# Fitting a minibinder to an acidic surface of flavodoxin

How does a small helical protein grip a surface where exposed carboxylates surround aromatic and aliphatic side chains? It must cover the nonpolar groups without stranding the charges. That is the problem at this site on a gammaproteobacterial flavodoxin.

Target sequence: MIAVIYGSTTGNTSDAAVKIQDILGEEEVELFDVKDVGLDALAYFDNIIFAIPTWDYGEVQTDWQDVWNDIDAVDFSHKTVAFLGMGDQFAYAEWFQDAMGMLHDKVKARGATIIGHWPVTGYEFDESKALTEDKQHFVGLALDEDCQPGQTEQRLNDWCELIKTGFLAPA

Starting binder, 84 residues: QELKKVKKVKFKFTKEEVEEMKENYGDFLKEDFGVSFDSIYNGENISVELLDDAIRQAVEEIKSPIKQKFLTMLIQLKRALEKQ

Predicted structure:
């Protein structure tokens, strides 16, 4: 069982969460809007996908802001976590996927096993807080419905195959 | 284990969604936890322990189209109890 926990204002992130459920199977995935349940679904699932858009100049989406400090109290040491981000690499090139990066850093600091790194090839941006140390990968799947809407479906399919293997390999 | 009432939780489910939850999970609640769907939906005869156990068991139940919303309902009731 996988929980997708998402925050969405315009619907792009929630639509991606629905597509993940369709790809991975309705029997395998439960969807939760963070505005409805906060972080409380985490008590019931060990396999987690966090989905978070970046807004403004590197800001987290509003519903995620409401629970942001509560993340620091969660123990992720027995959880396997993947991240999905939504951003605009042209209009906000200096802050691409920053909310995903900041969420990743909080969750990693609380002991999570991270899966689902995604190559930076095929993107054009200036700076991102969501990069691995070698800067060859994002810490999760980077989606862009403003600049690259035609790539979302294939990116989700490929990424879901990657993380499906990672969730199947837990201890 | 003390059963309680929670003050009004404003759910955002349609009447059709509530009826579907009751049809799919009413027997689960009654048989395994001794409570009716209507009692739980109205925030009556619940406890944090009962809701926690119901959520954990419902995660393992056979998937239905409404399961996500049923889980959301139970979680929101548990949150409301914990805050009062």
């Amino acid at each position: 069982m996988i929980a997708v926990i998402y925050g969405s204002t315009t619907g792009n992130t929630s639509d991606a969460a629905v597509k993940i459920q369709d790809i991975l199977g309705e029997e395998e995935v439960e969807l939760f809007d963070v505005k409805d349940v906060g972080l409380d679904a985490l008590a019931y699932f060990d396999n987690i996908i966090f989905a978070i858009p970046t807004w403004d100049y590197g800001e987290v989406q509003t519903d995620w802001q409401d629970v942001w400090n509560d993340i620091d109290a969660v123990d992720f040491s027995h959880k396997t976590v993947a991240f999905l981000g939504m951003g605009d690499q042209f209009a906000y090139a200096e802050w691409f996927q920053d909310a995903m990066g900041m969420l990743h850093d909080k969750v990693k600091a609380r002991g999570a096993t991270i899966i689902g790194h995604w190559p930076v090839t095929g993107y054009e941006f200036d700076e991102s807080k969501a990069l691995t140390e070698d800067k060859q990968h994002f810490v999760g799947l980077a989606l862009d419905e403003d600049c690259q809407p035609g790539q979302t479906e294939q990116r989700l399919n490929d990424w879901c195959e990657l993380i499906k293997t990672g969730f199947l390999a837990p201890a | 284990q003390e059963l309680k009432k929670v003050k009004k939780v404003k759910f955002k489910f349609t009447k059709e969604e509530v009826e579907e939850m009751k049809e799919n999970y009413g027997d689960f609640l009654k048989e395994d936890f001794g409570v009716s769907f209507d009692s739980i939906y109205n925030g009556e005869n619940i406890s944090v322990e009962l809701l926690d156990d119901a959520i954990r068991q419902a995660v393992e139940e056979i998937k239905s189209p409404i399961k996500q919303k049923f889980l959301t309902m139970l979680i929101q009731l548990k949150r409301a109890l914990e805050k009062q």

The binder's helices 3 and 4, and the loop between them, face the target. Every structure here is predicted, and every effect on binding is a computational judgment of that structure, not a measurement. Substitutions are always in the binder, and each mutant is made from and compared with the current lead, initially the starting design.

## 1. D52H and R79G

D52H with R79G is predicted to be neutral. On helix 3, H52 keeps the hydrogen bond to target Y44 and adds packing. On helix 4, G79 gives up arginine's contacts with target D36, V37 and D40, including the D40 salt bridge. Binder R56 and K78 also lose contacts. These losses are either cheap or offset by histidine.

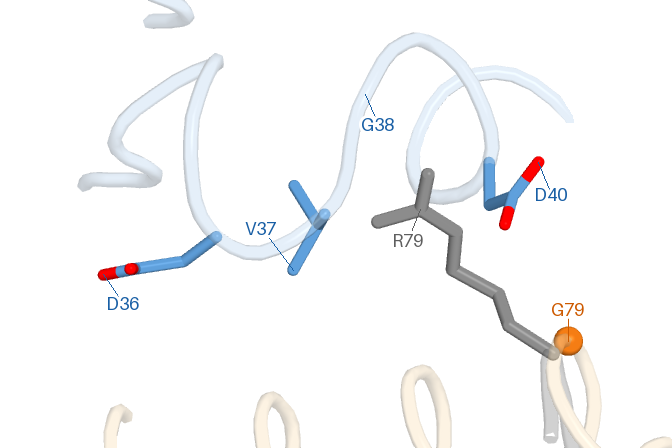
R79G near target D36, V37 and D40, with the old side chain gray, the new one orange and target residues blue. These views use one predicted model apiece and draw its polar contacts as dashes; the description keeps to bonds found in a majority of the models.

## 2. E16K and K63R

Computed binding is essentially unchanged by E16K and K63R. Position 16, on helix 1, has no steady target contact either way. In the loop, K63 packs against target E26 and E27 and pairs with E30, whereas R63 keeps only E27. That salt bridge seems dispensable.

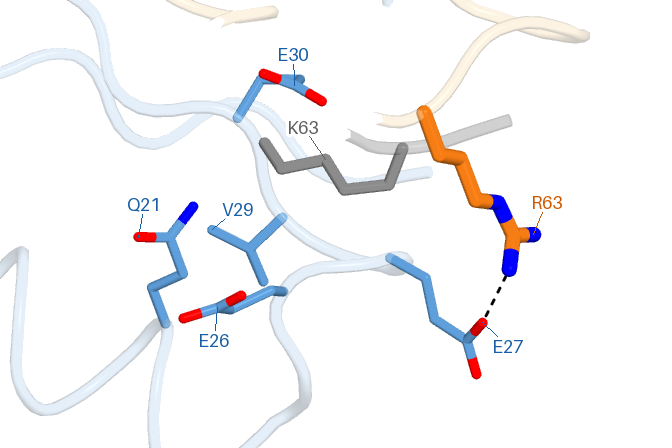
K63R beside target E26, E27 and E30.

## 3. Q76K and R79N

The Q76K, R79N mutant comes out behind in the prediction. On helix 4, K76 rests against target D36 but loses glutamine's hydrogen bond to its backbone, and the short N79 only grazes D40. Since mutant 1 tolerates losing R79, position 76 is the likelier cause.

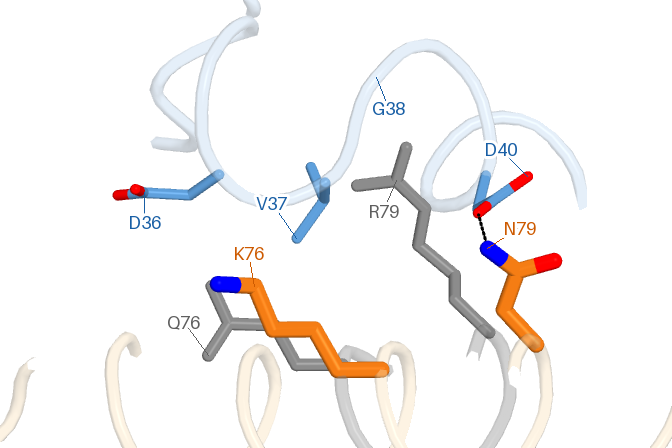
Q76K and R79N beside target D36, V37 and D40.

## 4. I75L

With I75L alone, the modelled interface improves. Isoleucine on helix 4 touches target V37 and A41; leucine keeps these and also reaches F32, D40 and Y44, although binder R79 stops packing on D40. Branching farther from the backbone probably lets the same volume fit this largely hydrophobic patch better. This mutant becomes the current lead.

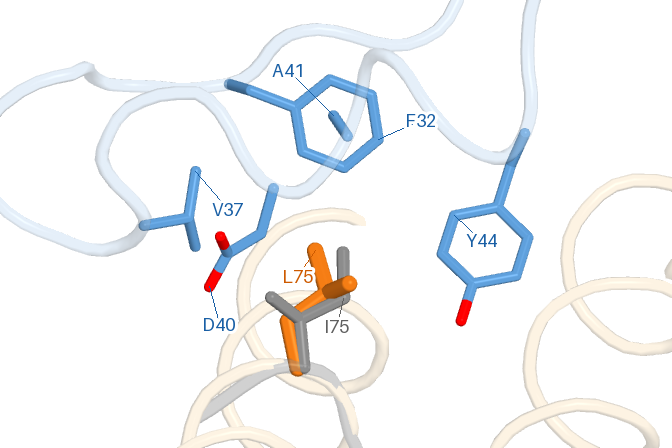
I75L among target F32, V37, D40, A41 and Y44.

## 5. K63P and L71I

Combining K63P and L71I sends computed binding sharply down. P63 trades the salt bridge with target E30 for packing across M1, E26, E27 and E30. On helix 4, I71 keeps target F32 but loses leucine's contact with E30. The β-branched side chain may fit poorly, though proline could also contribute.

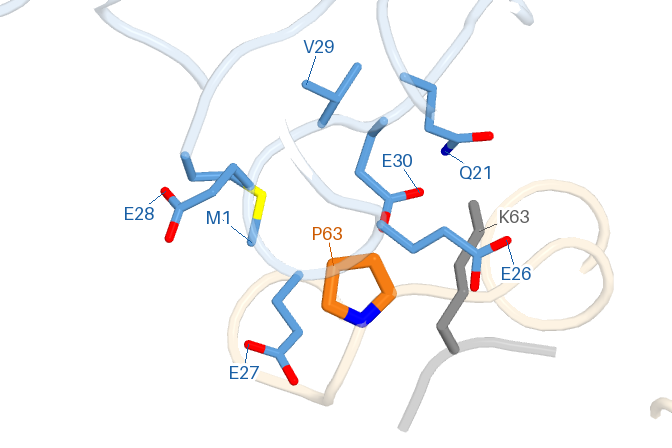
K63P near target M1, E26, E27 and E30.

## 6. D52I and L71K

D52I plus L71K is predicted to be strongly deleterious. The mutant has no reliable docked arrangement, so its contacts cannot be read. Chemically, isoleucine cannot supply the hydrogen bond from D52 to target Y44, and lysine puts a charge where leucine covers target F32. Either could matter.

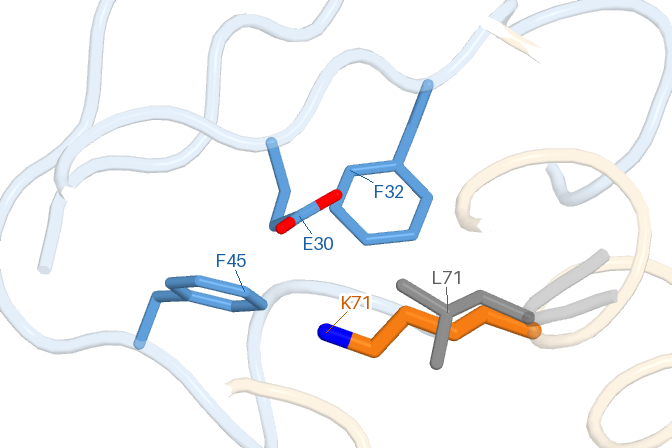
L71K near target E30, F32 and F45, with the mutant laid onto the earlier design's pose.

## 7. D52N and Q76R

The mutant carrying D52N and Q76R is expected to be a weaker binder. N52 still hydrogen-bonds to target Y44 but no longer packs against it. R76 loses the backbone hydrogen bond to target D36 and hardly reaches that residue. As in mutant 3, a positive charge appears not to replace glutamine's bond.

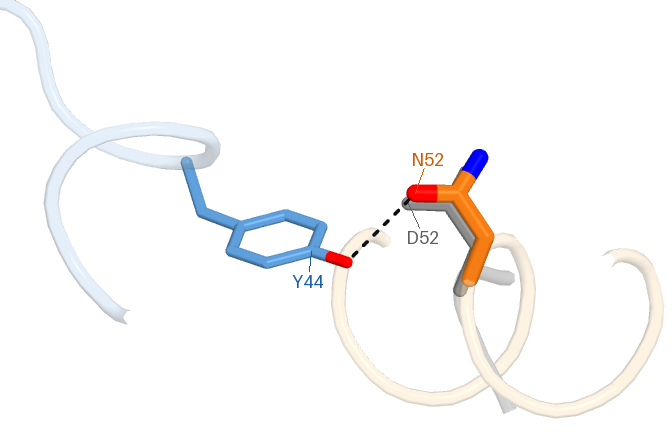
D52N beside target Y44.

## 8. L75F

The modelled interface deteriorates severely with L75F. Phenylalanine touches the same target residues as leucine: F32, V37, D40, A41 and Y44. The contacts therefore do not explain the drop, but a rigid ring may be too bulky for the space.

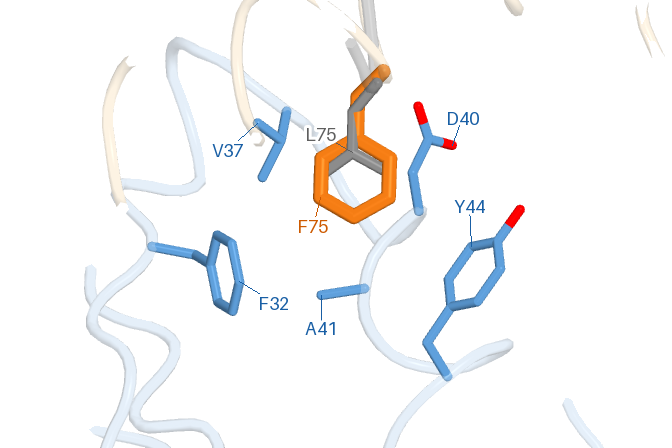
L75F among target F32, V37, D40, A41 and Y44.

## 9. D52E and Q68M

D52E and Q68M together lower computed binding. E52 preserves the hydrogen bond and packing with target Y44. On helix 4, M68 extends glutamine's contact with target L31 to Y6 and F32. The added packing leaves the decline unexplained, although methionine does remove a polar group beside the target's strands.

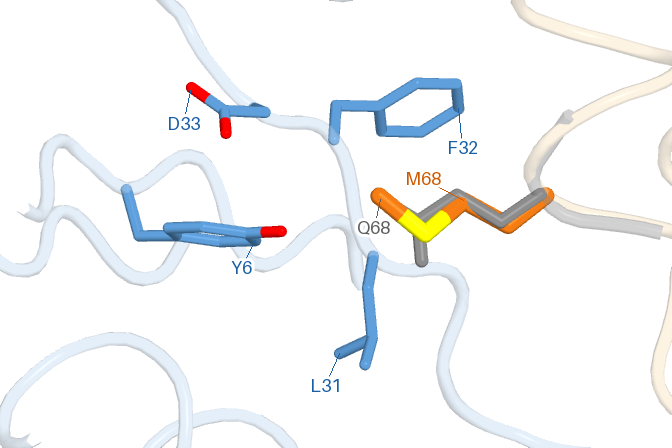
Q68M near target Y6, L31 and F32.

## 10. K63P and L77M

K63P paired with L77M comes out ahead in the prediction. P63 gives up the salt bridge with target E30 and lies against E26 and E27. Position 77, on helix 4, makes no steady target contact before or after. Proline may stiffen the loop, or methionine may adjust the binder's own packing; neither is isolated. Proline's tolerance here points to L71I as the problem in mutant 5. Both substitutions enter the current lead.

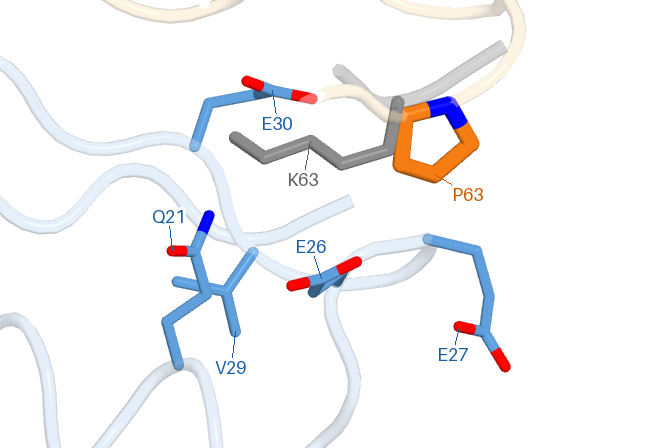
K63P beside target E26, E27 and E30.

## 11. D53S and Q76M

D53S with Q76M is expected to bind much more weakly. Position 53, on helix 3, stays off the target. M76 touches target D36 but cannot donate glutamine's backbone hydrogen bond. Elsewhere, binder Q68 loses the hydrogen bond it makes to target Y6 in the current lead, and binder K12 approaches the like-charged target K35, suggesting a wider shift.

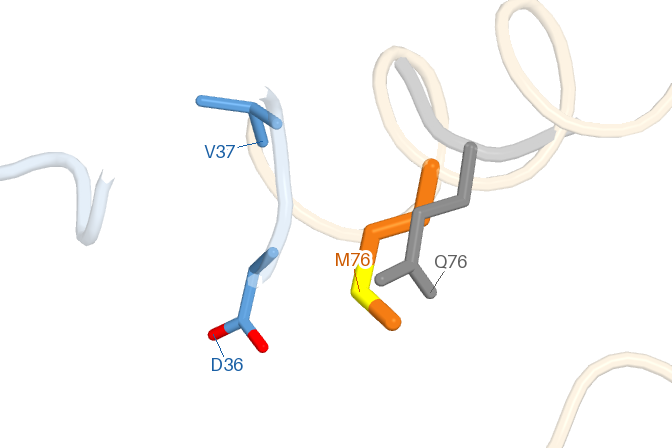
Q76M beside target D36 and V37.

## 12. Q68N and Q76M

Computed binding falls steeply with Q68N and Q76M. The shorter N68 hydrogen-bonds to target E30 and the L31 backbone instead of Y6, while M76 again forfeits the bond to D36. Binder K12 and E82 approach like charges on the target, K35 and D40 respectively. The shared Q76M is suspect, but is not tested alone.

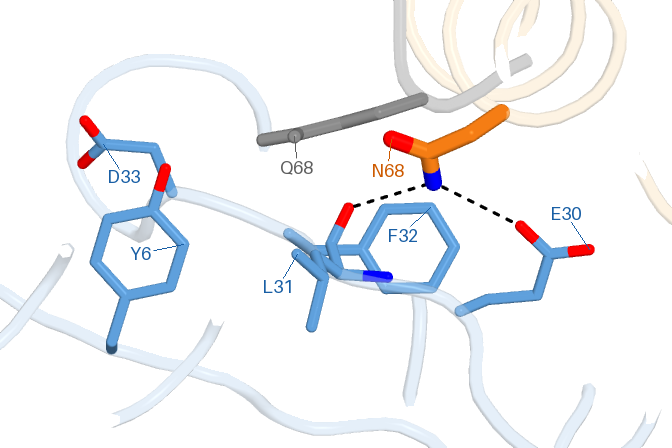
Q68N near target Y6, E30 and L31.

## 13. R56I and T72G

The R56I, T72G mutant lands far behind in the prediction. On helix 3, I56 packs on target Y44 as arginine does. On helix 4, G72 loses threonine's contact with target D36 and scarcely meets V37. The hydrogen bonds from binder Q68 and Q76 also disappear. Glycine may leave a gap and loosen the helix, though losing arginine could matter too.

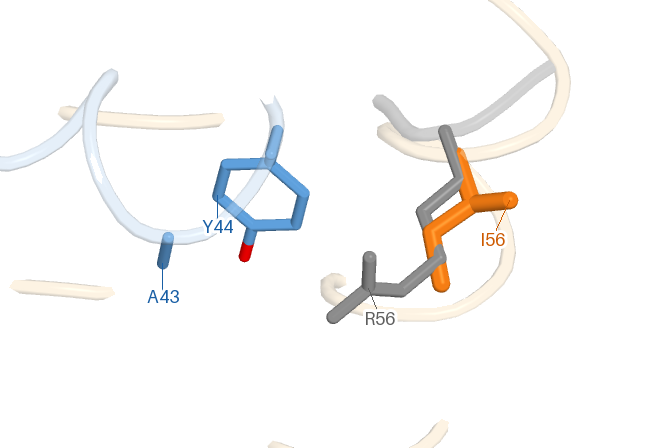
R56I beside target A43 and Y44.

## 14. L75F and R79A

L75F combined with R79A is strongly deleterious in the model. F75 keeps leucine's partners and adds target A41, while A79 loses the D40 salt bridge and a hydrogen bond to the V37 backbone. L75F alone causes a large predicted drop in mutant 8, so it could account for this one.

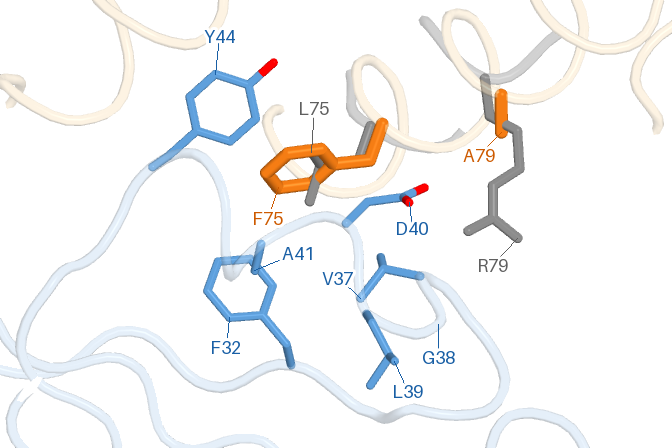
L75F and R79A near target F32, V37, D40, A41 and Y44.

## 15. D52K and P63H

D52K and P63H leave computed binding about level. K52 makes only glancing contact with target Y44, and both its hydrogen bond and that of binder K78 are lost. H63 retains target E26 but not E27. Neither those bonds nor proline seems essential. The current lead stays.

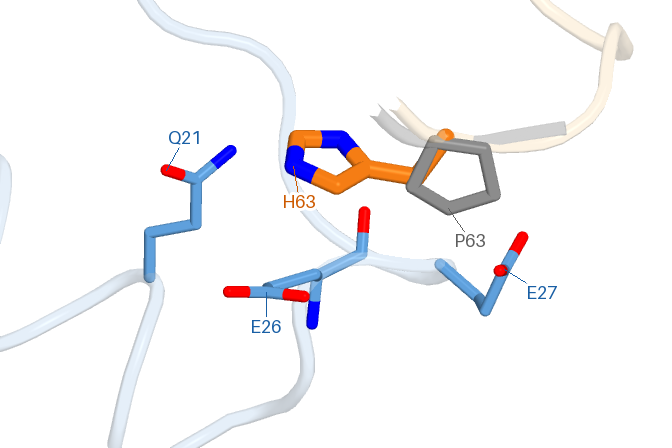
P63H near target E26 and E27.

## 16. R56E

R56E alone is expected to make a far weaker binder. Glutamate still packs on target Y44, but binder Q68 switches its hydrogen bond from target Y6 to the L31 backbone, and binder T72 leaves D36. Charge reversal near an acidic target is a plausible cause, although no salt bridge to the target is lost.

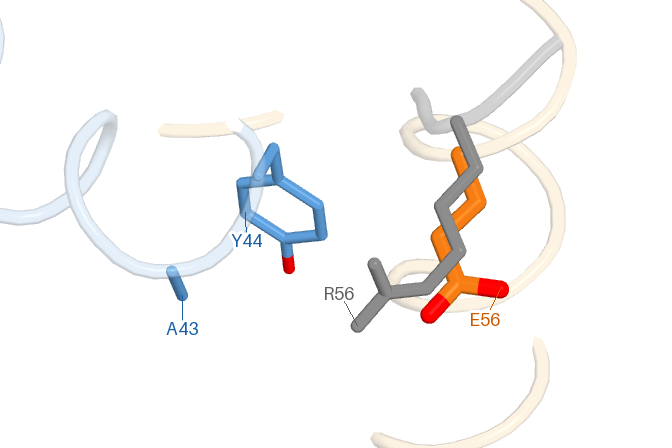
R56E beside target A43 and Y44.

## 17. E60A and Q68M

With E60A and Q68M, the modelled interface deteriorates greatly. Position 60, on helix 3, has no steady target contact in either form. M68 keeps target L31 but loses the hydrogen bond to Y6, while binder V59 and T72 slip from target M1 and D36. Together with mutant 9, this suggests that methionine replaces Q68 poorly.

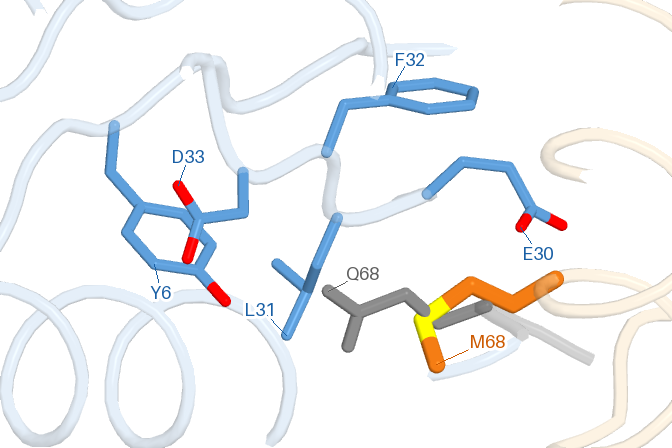
Q68M near target Y6 and L31.

## What this target wants

The best design is mutant 10, carrying K63P, I75L and L77M. Its interface is confidently modelled, and it comes out far ahead of the start in the prediction.

Final sequence: QELKKVKKVKFKFTKEEVEEMKENYGDFLKEDFGVSFDSIYNGENISVELLDDAIRQAVEEIPSPIKQKFLTMLLQMKRALEKQ

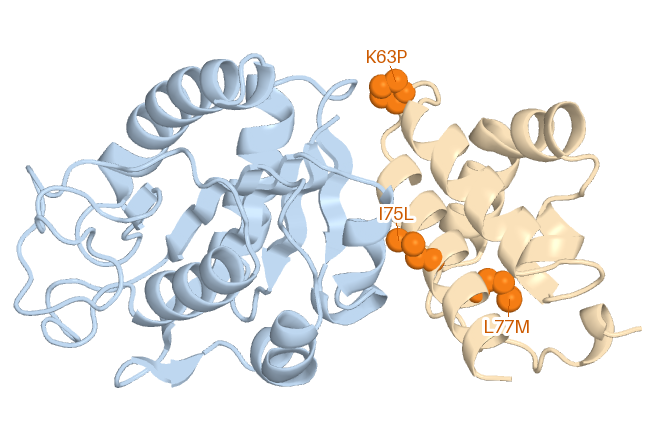
The final complex, with the target pale blue, the binder pale orange and side chains that differ from the start as orange spheres.

The predictions favor a closely fitted hydrophobic center on binder helix 4. Leucine at 75, against target F32, V37 and Y44, outperforms both isoleucine and phenylalanine. On helix 3, they favor arginine over glutamate at 56. Binder I55 and V59 cover target Y44, M1 and F45, and K67 pairs with E30, but these positions are untested.

Paired substitutions give less certain support to leucine at 71, against target F32, and threonine at 72, against V37. They also favor glutamines at 68 and 76, which hydrogen-bond to target Y6 and the D36 backbone. Positions 52, 63 and 79 tolerate some replacements, so not every salt bridge or hydrogen bond appears necessary.

The predictions argue against a ring at 75 and an acid at 56 and, more tentatively, against isoleucine or lysine at 71, glycine at 72 and replacing either glutamine.